# Tuning a minibinder against a Rodentolepis nana septin-type protein

The surface this binder covers is mostly helical, with leucine, valine, methionine and alanine side chains lying among polar and charged neighbors. It belongs to a septin-type G domain-containing protein from Rodentolepis nana, and the sequence used here may be a single domain of that protein.

Target sequence: MKTLLMRHFMQDLIDVTHTKHYSNYRKNRLADVMQAANFNLQDGRDPLCQLDSERRAHQMKLDKLVEEMNQVYVEKVREREKRLKDSERDLTERIRQMQQQLELEAEDLTNARQTFNDERVAWEMENRDYADVSLLK

The starting design, a minibinder of 73 residues: SPPERLRREAYRIMARLQRAVYTSDDPEPELRETAIALKRIMADPEVSMNTFRAASLMFTFIREEYPEAARGL

Computed backbone of the complex, before any changes:
């Protein structure tokens, strides 16, 4: 019984060791990658590497600032163009409305003159009848 | 500062990458998320050269060893 349990334990250890051996290539390669990546992230201790890194970061900050300023400028121009277009549309509509109102007022004036003329002619016809009667005598 | 924040993010991604490769039975979904995060760091204009290099090394590892996880990236 004890010998059988020992053999089973050893076989399990052998199987685990072989599985780890076959998968270790990727882990070893990853360890190399991690060491190189960590070195780059810690490189701030080397003054020459730190100066180069700071210069690139500064240049990248300047480039980003210029791009942000350009974006703000383009947005402001577009907003101003939209406001001008909207204002032009509003003014055009106001002019059209004023023209329509003037047309209505002109029509009203024409109708009022026609009514006045009609009333005057009717009054003159009534007074012509009276004038004709007065001549007779 | 944004460069220091990206450097710290790169350290966090290193830990995620190691954990995924060493301990996960199916690491490819997490490796894809990791590759996307690395590419985002590399594309950020605020990234330092040193952080860019570190992110590039880790991204290249994923692309070479887990090409399905990096498909389209």
């Amino acid at each position: 019984m004890k010998t059988l349990l020992m053999r089973h334990f050893m076989q399990d250890l052998i199987d685990v060791t072989h599985t780890k051996h076959y998968s270790n290539y990727r882990k070893n390669r990853l360890a190399d990658v991690m060491q190189a990546a960590n070195f780059n992230l810690q490189d701030g201790r080397d003054p020459l590497c730190q100066l180069d890194s700071e210069r690139r970061a500064h240049q990248m900050k300047l480039d980003k600032l210029v791009e942000e300023m350009n974006q703000v400028y383009v947005e402001k121009v577009r907003e101003r163009e939209k406001r001008l277009k909207d204002s032009e549309r509003d003014l055009t509509e106001r002019i059209r409305q004023m023209q329509q109102q003037l047309e209505l007022e002109a029509e009203d004036l024409t109708n009022a003159r026609q009514t006045f003329n009609d009333e005057r002619v009717a009054w003159e016809m009534e007074n012509r009848d009276y004038a004709d009667v007065s001549l007779l005598k | 500062s944004p460069p220091e924040r990206l450097r710290r993010e790169a350290y966090r991604i290193m830990a995620r990458l190691q954990r995924a490769v060493y301990t996960s039975d199916d690491p490819e979904p997490e490796l894809r998320e990791t590759a996307i995060a690395l590419k985002r760091i590399m594309a950020d204009p605020e990234v330092s050269m040193n952080t860019f290099r570190a992110a590039s090394l880790m991204f290249t590892f994923i692309r070479e060893e887990y090409p399905e996880a990096a498909r389209g990236l």

All structures and binding effects described here come from computation rather than measurement. The binder meets the target mainly through its first and third helices. Each variant makes one substitution in the parent sequence, meaning the best design so far, and is compared with it.

## Glu64→Arg

According to the structural model, Glu64→Arg leaves binding essentially unaffected. Glu64, on the binder's third helix, forms a salt bridge with target Arg29, and the substitution turns that pairing into a meeting of positive charges. The binder shifts, losing the salt bridge from its Glu65 to target Arg26 and the hydrogen bond from its Tyr22 to target Lys27, while its Asn50 reaches target Gly44. These contacts do not explain why the cost is so small. The parent sequence stays as it is.

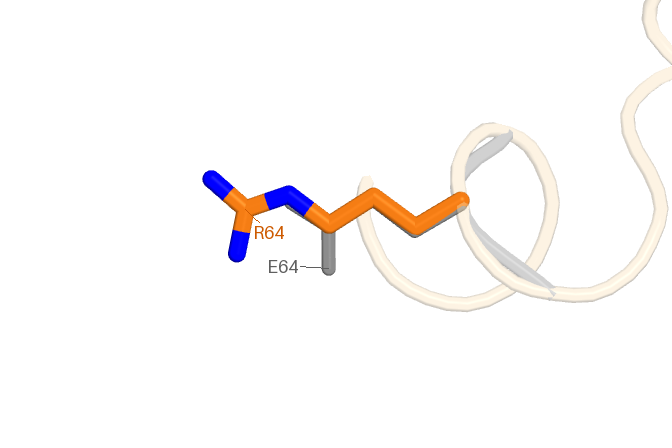
Glu64→Arg with the old binder laid onto the new pose, the old side chain gray and the new one orange; target residues, blue in the close-ups, are too distant to be drawn here. The close-ups each come from a single predicted structure, whose polar contacts are dashed; some don't hold up in repeat predictions, and the text doesn't count them.

## Met14→Asp

Were the binder to take on Met14→Asp, the predicted result would be weaker binding. Met14, on the first helix, rests against target Met34, Ala37 and Asn38. With aspartate there, the binder cannot be placed reliably. A short, charged side chain probably suits this largely nonpolar patch poorly, since it would have to shed water without finding an opposite charge. Methionine stays.

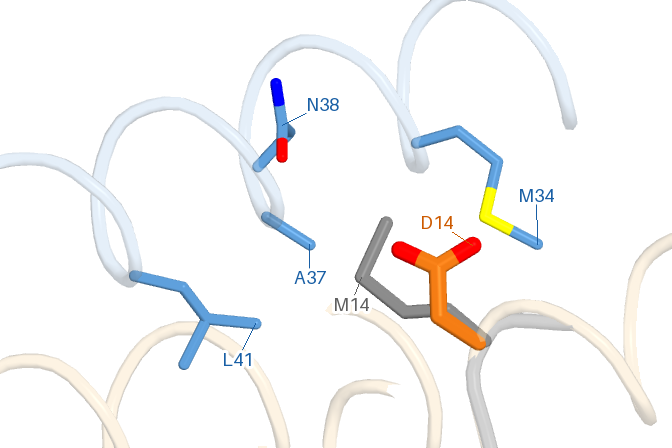
Met14→Asp laid onto the earlier design's pose, with target Met34, Ala37, Asn38 and Leu41.

## Thr51→Ile

The Thr51→Ile change is predicted to be about neutral for binding. At this third-helix position, either side chain leans on target Leu41. The binder shifts, gaining contacts with target Tyr73, Lys76 and Arg80 but losing the hydrogen bond from its Tyr22 to the backbone of target Lys27. The gains and the loss may offset each other, and threonine is kept.

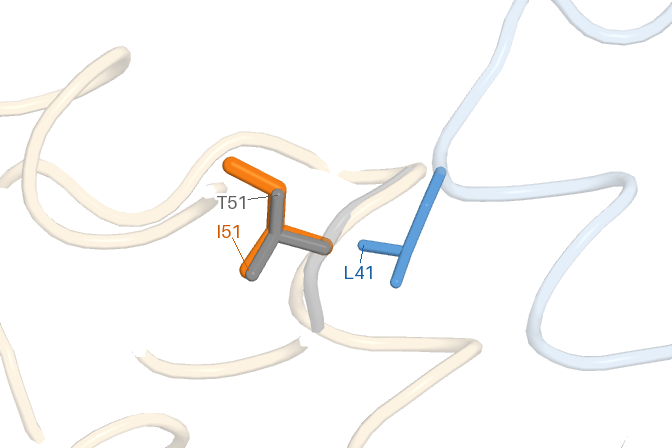
Thr51→Ile beside target Leu41, with the old binder laid onto the new pose.

## Phe61→Val

For the Phe61→Val variant, the interface is expected to bind worse. The ring of Phe61 extends from the third helix to lie against target Arg29, Leu30 and Val33. The variant yields no trustworthy arrangement of the complex, so its contacts are unknown, but valine is plausibly too small to cover the same surface. Phenylalanine remains.

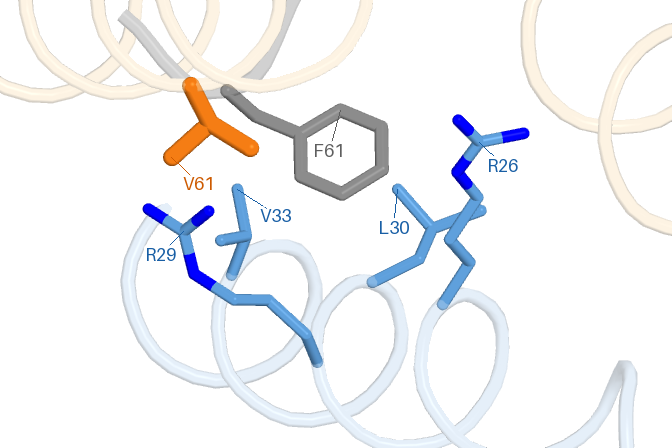
Phe61→Val laid onto the earlier design's pose, with target Arg26, Arg29, Leu30 and Val33.

## Glu65→Leu

According to the structural model, Glu65→Leu increases binding to the target. Glu65, at the end of the third helix, makes salt bridges with target Arg26 and Arg29. Leucine gives these up but lies against both arginines and keeps the backbone hydrogen bond to Arg26. Binder Tyr22 loses its hydrogen bond to target Lys27.

Arginine has a hydrocarbon stem beneath its charged tip, and covering such stems may be worth more here than salt bridges that compete with water. Leu65 enters the parent sequence.

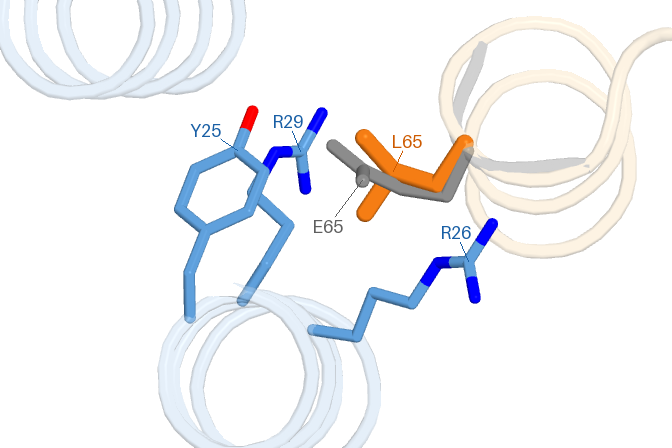
Glu65→Leu with target Tyr25, Arg26 and Arg29, the old binder laid onto the new pose.

## Glu64→Arg again

Were the binder to take on Glu64→Arg now, the computed result would be an improvement in binding. In the current parent sequence, Glu64 has no steady partner on the target. Arginine reaches target Met69, Asn70 and Tyr73 and forms a hydrogen bond with Asn70. On the binder's first helix, Tyr11 gains a hydrogen bond to target Asn38, Val21 meets target Lys27, and Tyr22 recovers its bond to that lysine's backbone.

The same substitution made little difference earlier. With Leu65 next door, it appears to have no salt bridge to sacrifice and a different surface within reach. Arg64 is carried forward.

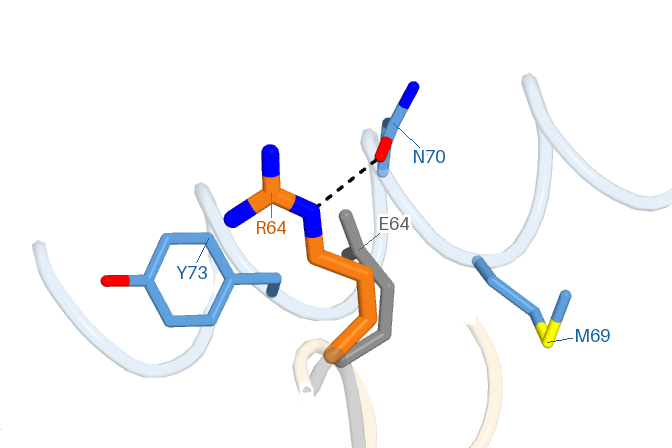
Glu64→Arg with target Met69, Asn70 and Tyr73, the old binder laid onto the new pose.

## Tyr22→Phe

The Tyr22→Phe change is predicted to hurt binding. The ring, on the binder's first helix, still lies against target Lys27 and Leu30, but without the hydroxyl it cannot hydrogen-bond to the Lys27 backbone. A distant salt bridge between binder Glu68 and target Arg80 also disappears. Either loss could contribute, and tyrosine is retained.

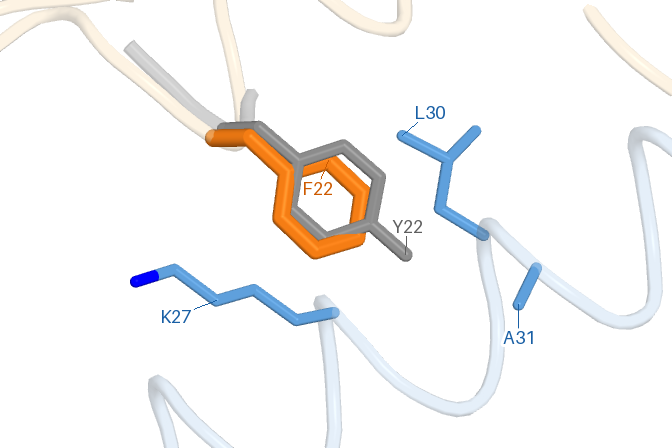
Tyr22→Phe with target Lys27, Leu30 and Ala31.

## Arg53→Glu

For the Arg53→Glu variant, the modelled interface binds better. Arg53, on the third helix, only grazes target Asn40, whereas glutamate forms a hydrogen bond with it. A carboxylate is a good acceptor for an asparagine amide, which may outweigh the lost contact between binder Met14 and target Ala37. Glu53 joins Arg64 and Leu65 in the parent sequence.

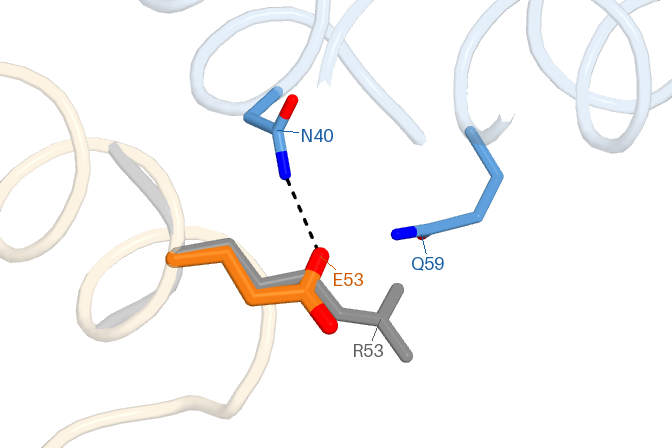
Arg53→Glu with target Asn40 and Gln59.

## Leu57→Ile

According to the structural model, Leu57→Ile leaves binding about where it was. Leu57, in the middle of the third helix, touches target Val33, Ala36 and Leu62. Isoleucine keeps Val33 and Leu62 and trades Ala36 for the target's Ala37 and Leu65. Binder Met14 and Met58 also pick up target Ala37, while binder Glu53 loses its hydrogen bond. A nonpolar side chain of equal size seems to serve about equally well, and the parent sequence keeps leucine.

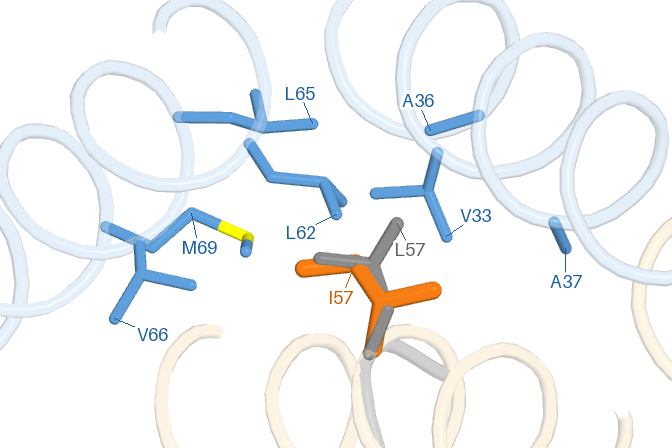
Leu57→Ile among target residues including Val33, Ala36, Ala37, Leu62 and Leu65.

## Met58→Phe

Were the binder to take on Met58→Phe, no real change in binding would be expected. Met58, on the third helix, just brushes target Val33 and Ala37. Phenylalanine settles against both and reaches target Leu41, but binder Met14, Tyr22 and Leu57 lose touch with target Asn38, Leu30 and Ala36, respectively. The extra bulk seems merely to redistribute contact, so methionine stays.

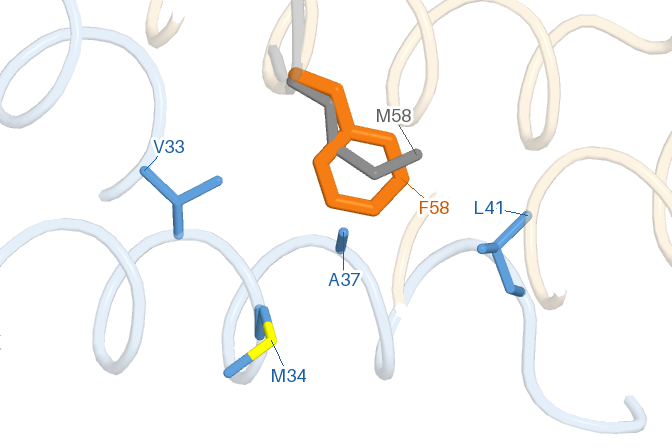
Met58→Phe with target Val33, Met34, Ala37 and Leu41.

## Glu53→Thr

The Glu53→Thr change is predicted to hurt binding badly. Threonine still touches target Asn40 but makes no hydrogen bond to it, perhaps because it is too short. Binder Leu57 also loses target Val33, while binder Met14 regains target Ala37. The Leu57→Ile variant lost the same hydrogen bond at little cost, so that bond alone is unlikely to explain the drop; the missing charge or the altered packing may matter too. Glutamate is kept.

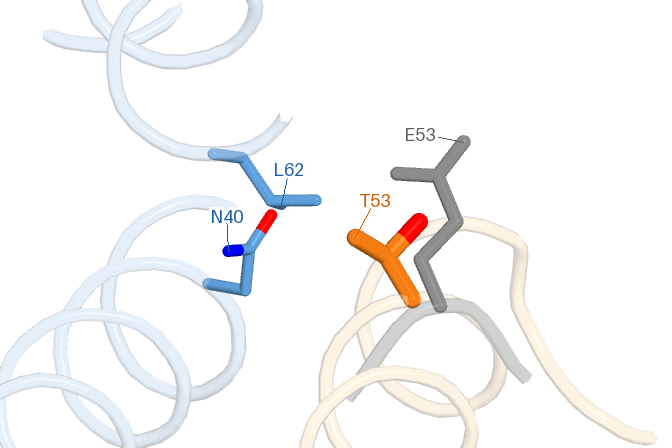
Glu53→Thr with target Asn40 and Leu62.

## Tyr22→Trp

For the Tyr22→Trp variant, the modelled interface binds much as before. Tryptophan stays against target Lys27 but loses the backbone hydrogen bond and the contact with target Leu30. Binder Met14 gains target Ala37, and binder Gln18 parts from target Met34. The hydrogen bond therefore looks dispensable, and the contacts do not clearly show why tryptophan fares better than phenylalanine. Tyrosine remains.

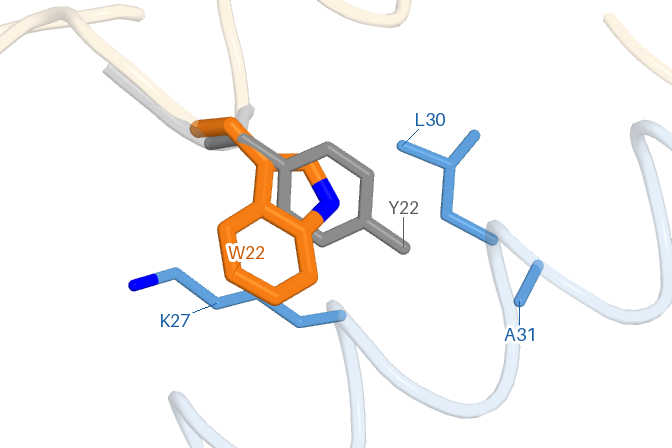
Tyr22→Trp with target Lys27, Leu30 and Ala31.

## Leu57→Thr

According to the structural model, Leu57→Thr sharply decreases binding. Threonine keeps target Leu62 but leaves Val33 and Ala36, forming hydrogen bonds with target Gln59 and Asp63 instead. The whole binder shifts. It gains contacts with target Lys27, Leu30 and Met34, but its Arg7 and Tyr11 lose their hold on target Leu41, and Tyr11 its bond to target Asn38. New polar contacts appear to be a poor exchange for nonpolar bulk here, and the variant is set aside.

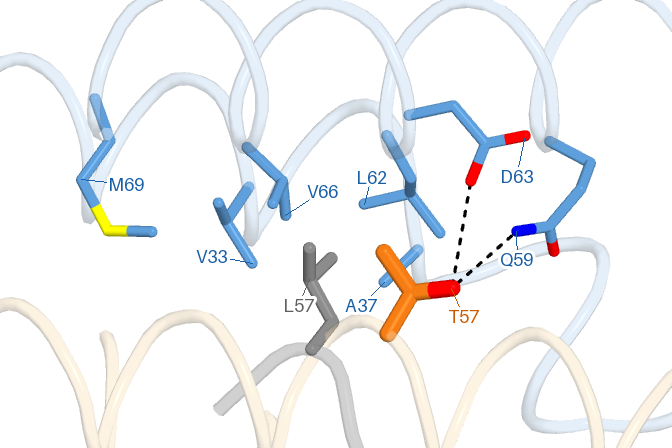
Leu57→Thr among target residues including Val33, Gln59, Leu62 and Asp63.

## Phe61→Leu

Were the binder to take on Phe61→Leu, the predicted result would be a large loss of binding. In the parent sequence, Phe61 now nestles among target Arg26, Arg29, Leu30, Val33 and Met69. With leucine, no dependable binding arrangement emerges. As with valine, being nonpolar seems insufficient for a site that accommodates a broad, flat ring. Phenylalanine stays.

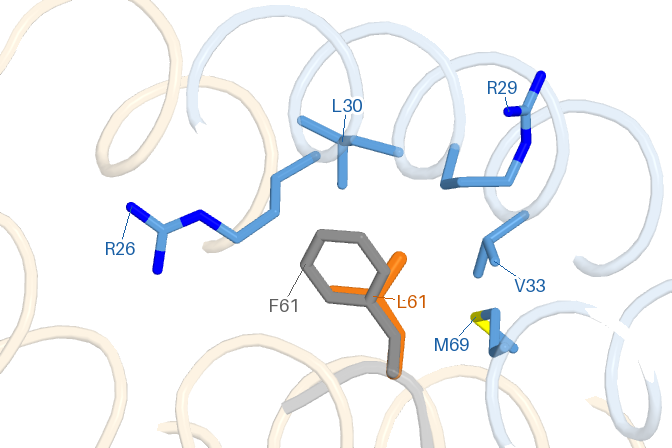
Phe61→Leu with target Arg26, Arg29, Leu30, Val33 and Met69.

## Arg7→Glu

The Arg7→Glu change is computed to hurt binding severely. Arg7, early in the first helix, hydrogen-bonds to the backbone of target Leu41 and lies against target Arg45 despite their shared charge. Glutamate could in principle pair with Arg45, yet the variant's position on the target becomes uncertain. A likely reason is that its side chain cannot donate a hydrogen bond to a backbone carbonyl as arginine does. Arg7 is retained.

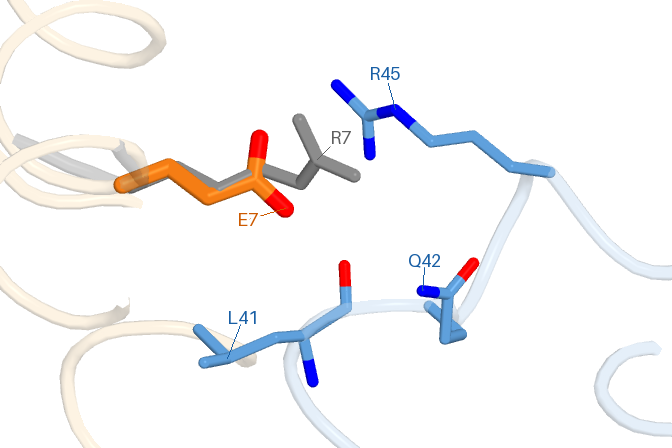
Arg7→Glu laid onto the earlier design's pose, with target Leu41, Gln42 and Arg45.

## Phe61→Tyr

For the Phe61→Tyr variant, the interface is predicted to bind far worse. Tyrosine keeps the ring's contacts with target Arg29, Leu30, Val33 and Met69 and forms a hydrogen bond to the backbone of target Arg26. Binder Met14 and Leu17 gain target Ala37 and Met34, respectively, while binder Glu53 loses its bond to target Asn40. The contacts do not account for so large a drop, although burying a hydroxyl in a snug site could be costly. The parent sequence is unchanged.

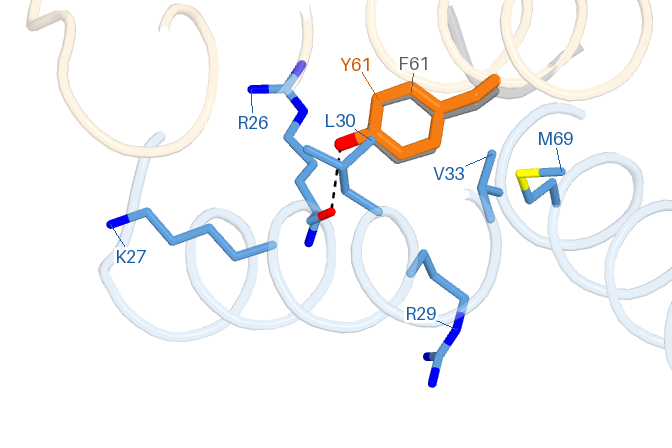
Phe61→Tyr with target Arg26, Lys27, Arg29, Leu30, Val33 and Met69.

## The resulting design

The best design carries Arg53→Glu, Glu64→Arg and Glu65→Leu. It is predicted to bind far better than the starting design, and its interface is modelled with confidence.

Final sequence: SPPERLRREAYRIMARLQRAVYTSDDPEPELRETAIALKRIMADPEVSMNTFEAASLMFTFIRRLYPEAARGL

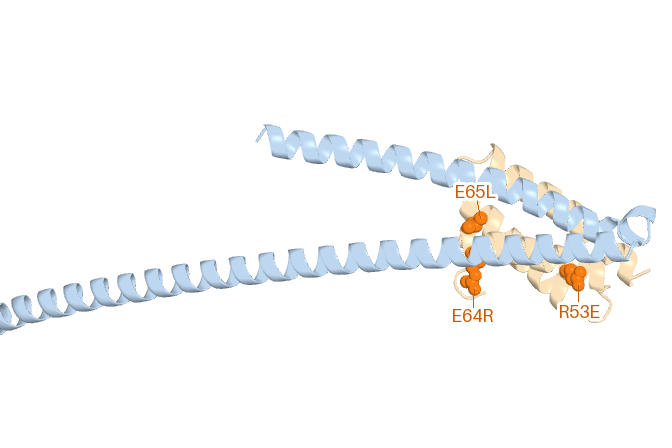
The whole final complex, with the target pale blue, the binder pale orange, and binder Glu53, Arg64 and Leu65 as orange spheres.

## What this target wants from a binder

The predictions favor nonpolar cover for the target's strip of Leu30, Val33, Met34, Ala37 and Leu41. Binder position 61 is especially selective, preferring phenylalanine to valine, leucine and even tyrosine. Position 57 suits leucine or isoleucine but not threonine, and position 14 prefers methionine to aspartate. Isoleucine at 51 and phenylalanine at 58 bring no clear predicted gain.

Around that core, the predictions favor leucine at binder position 65 against target Arg26 and Arg29 and, once it is present, arginine at 64 reaching target Met69, Asn70 and Tyr73. They also favor glutamate at 53 facing target Asn40, arginine at 7 bonded to the backbone of target Leu41, and tyrosine or tryptophan over phenylalanine at 22. They argue against making the core side chains smaller or more polar, and against choosing an acidic residue simply because a target arginine is nearby.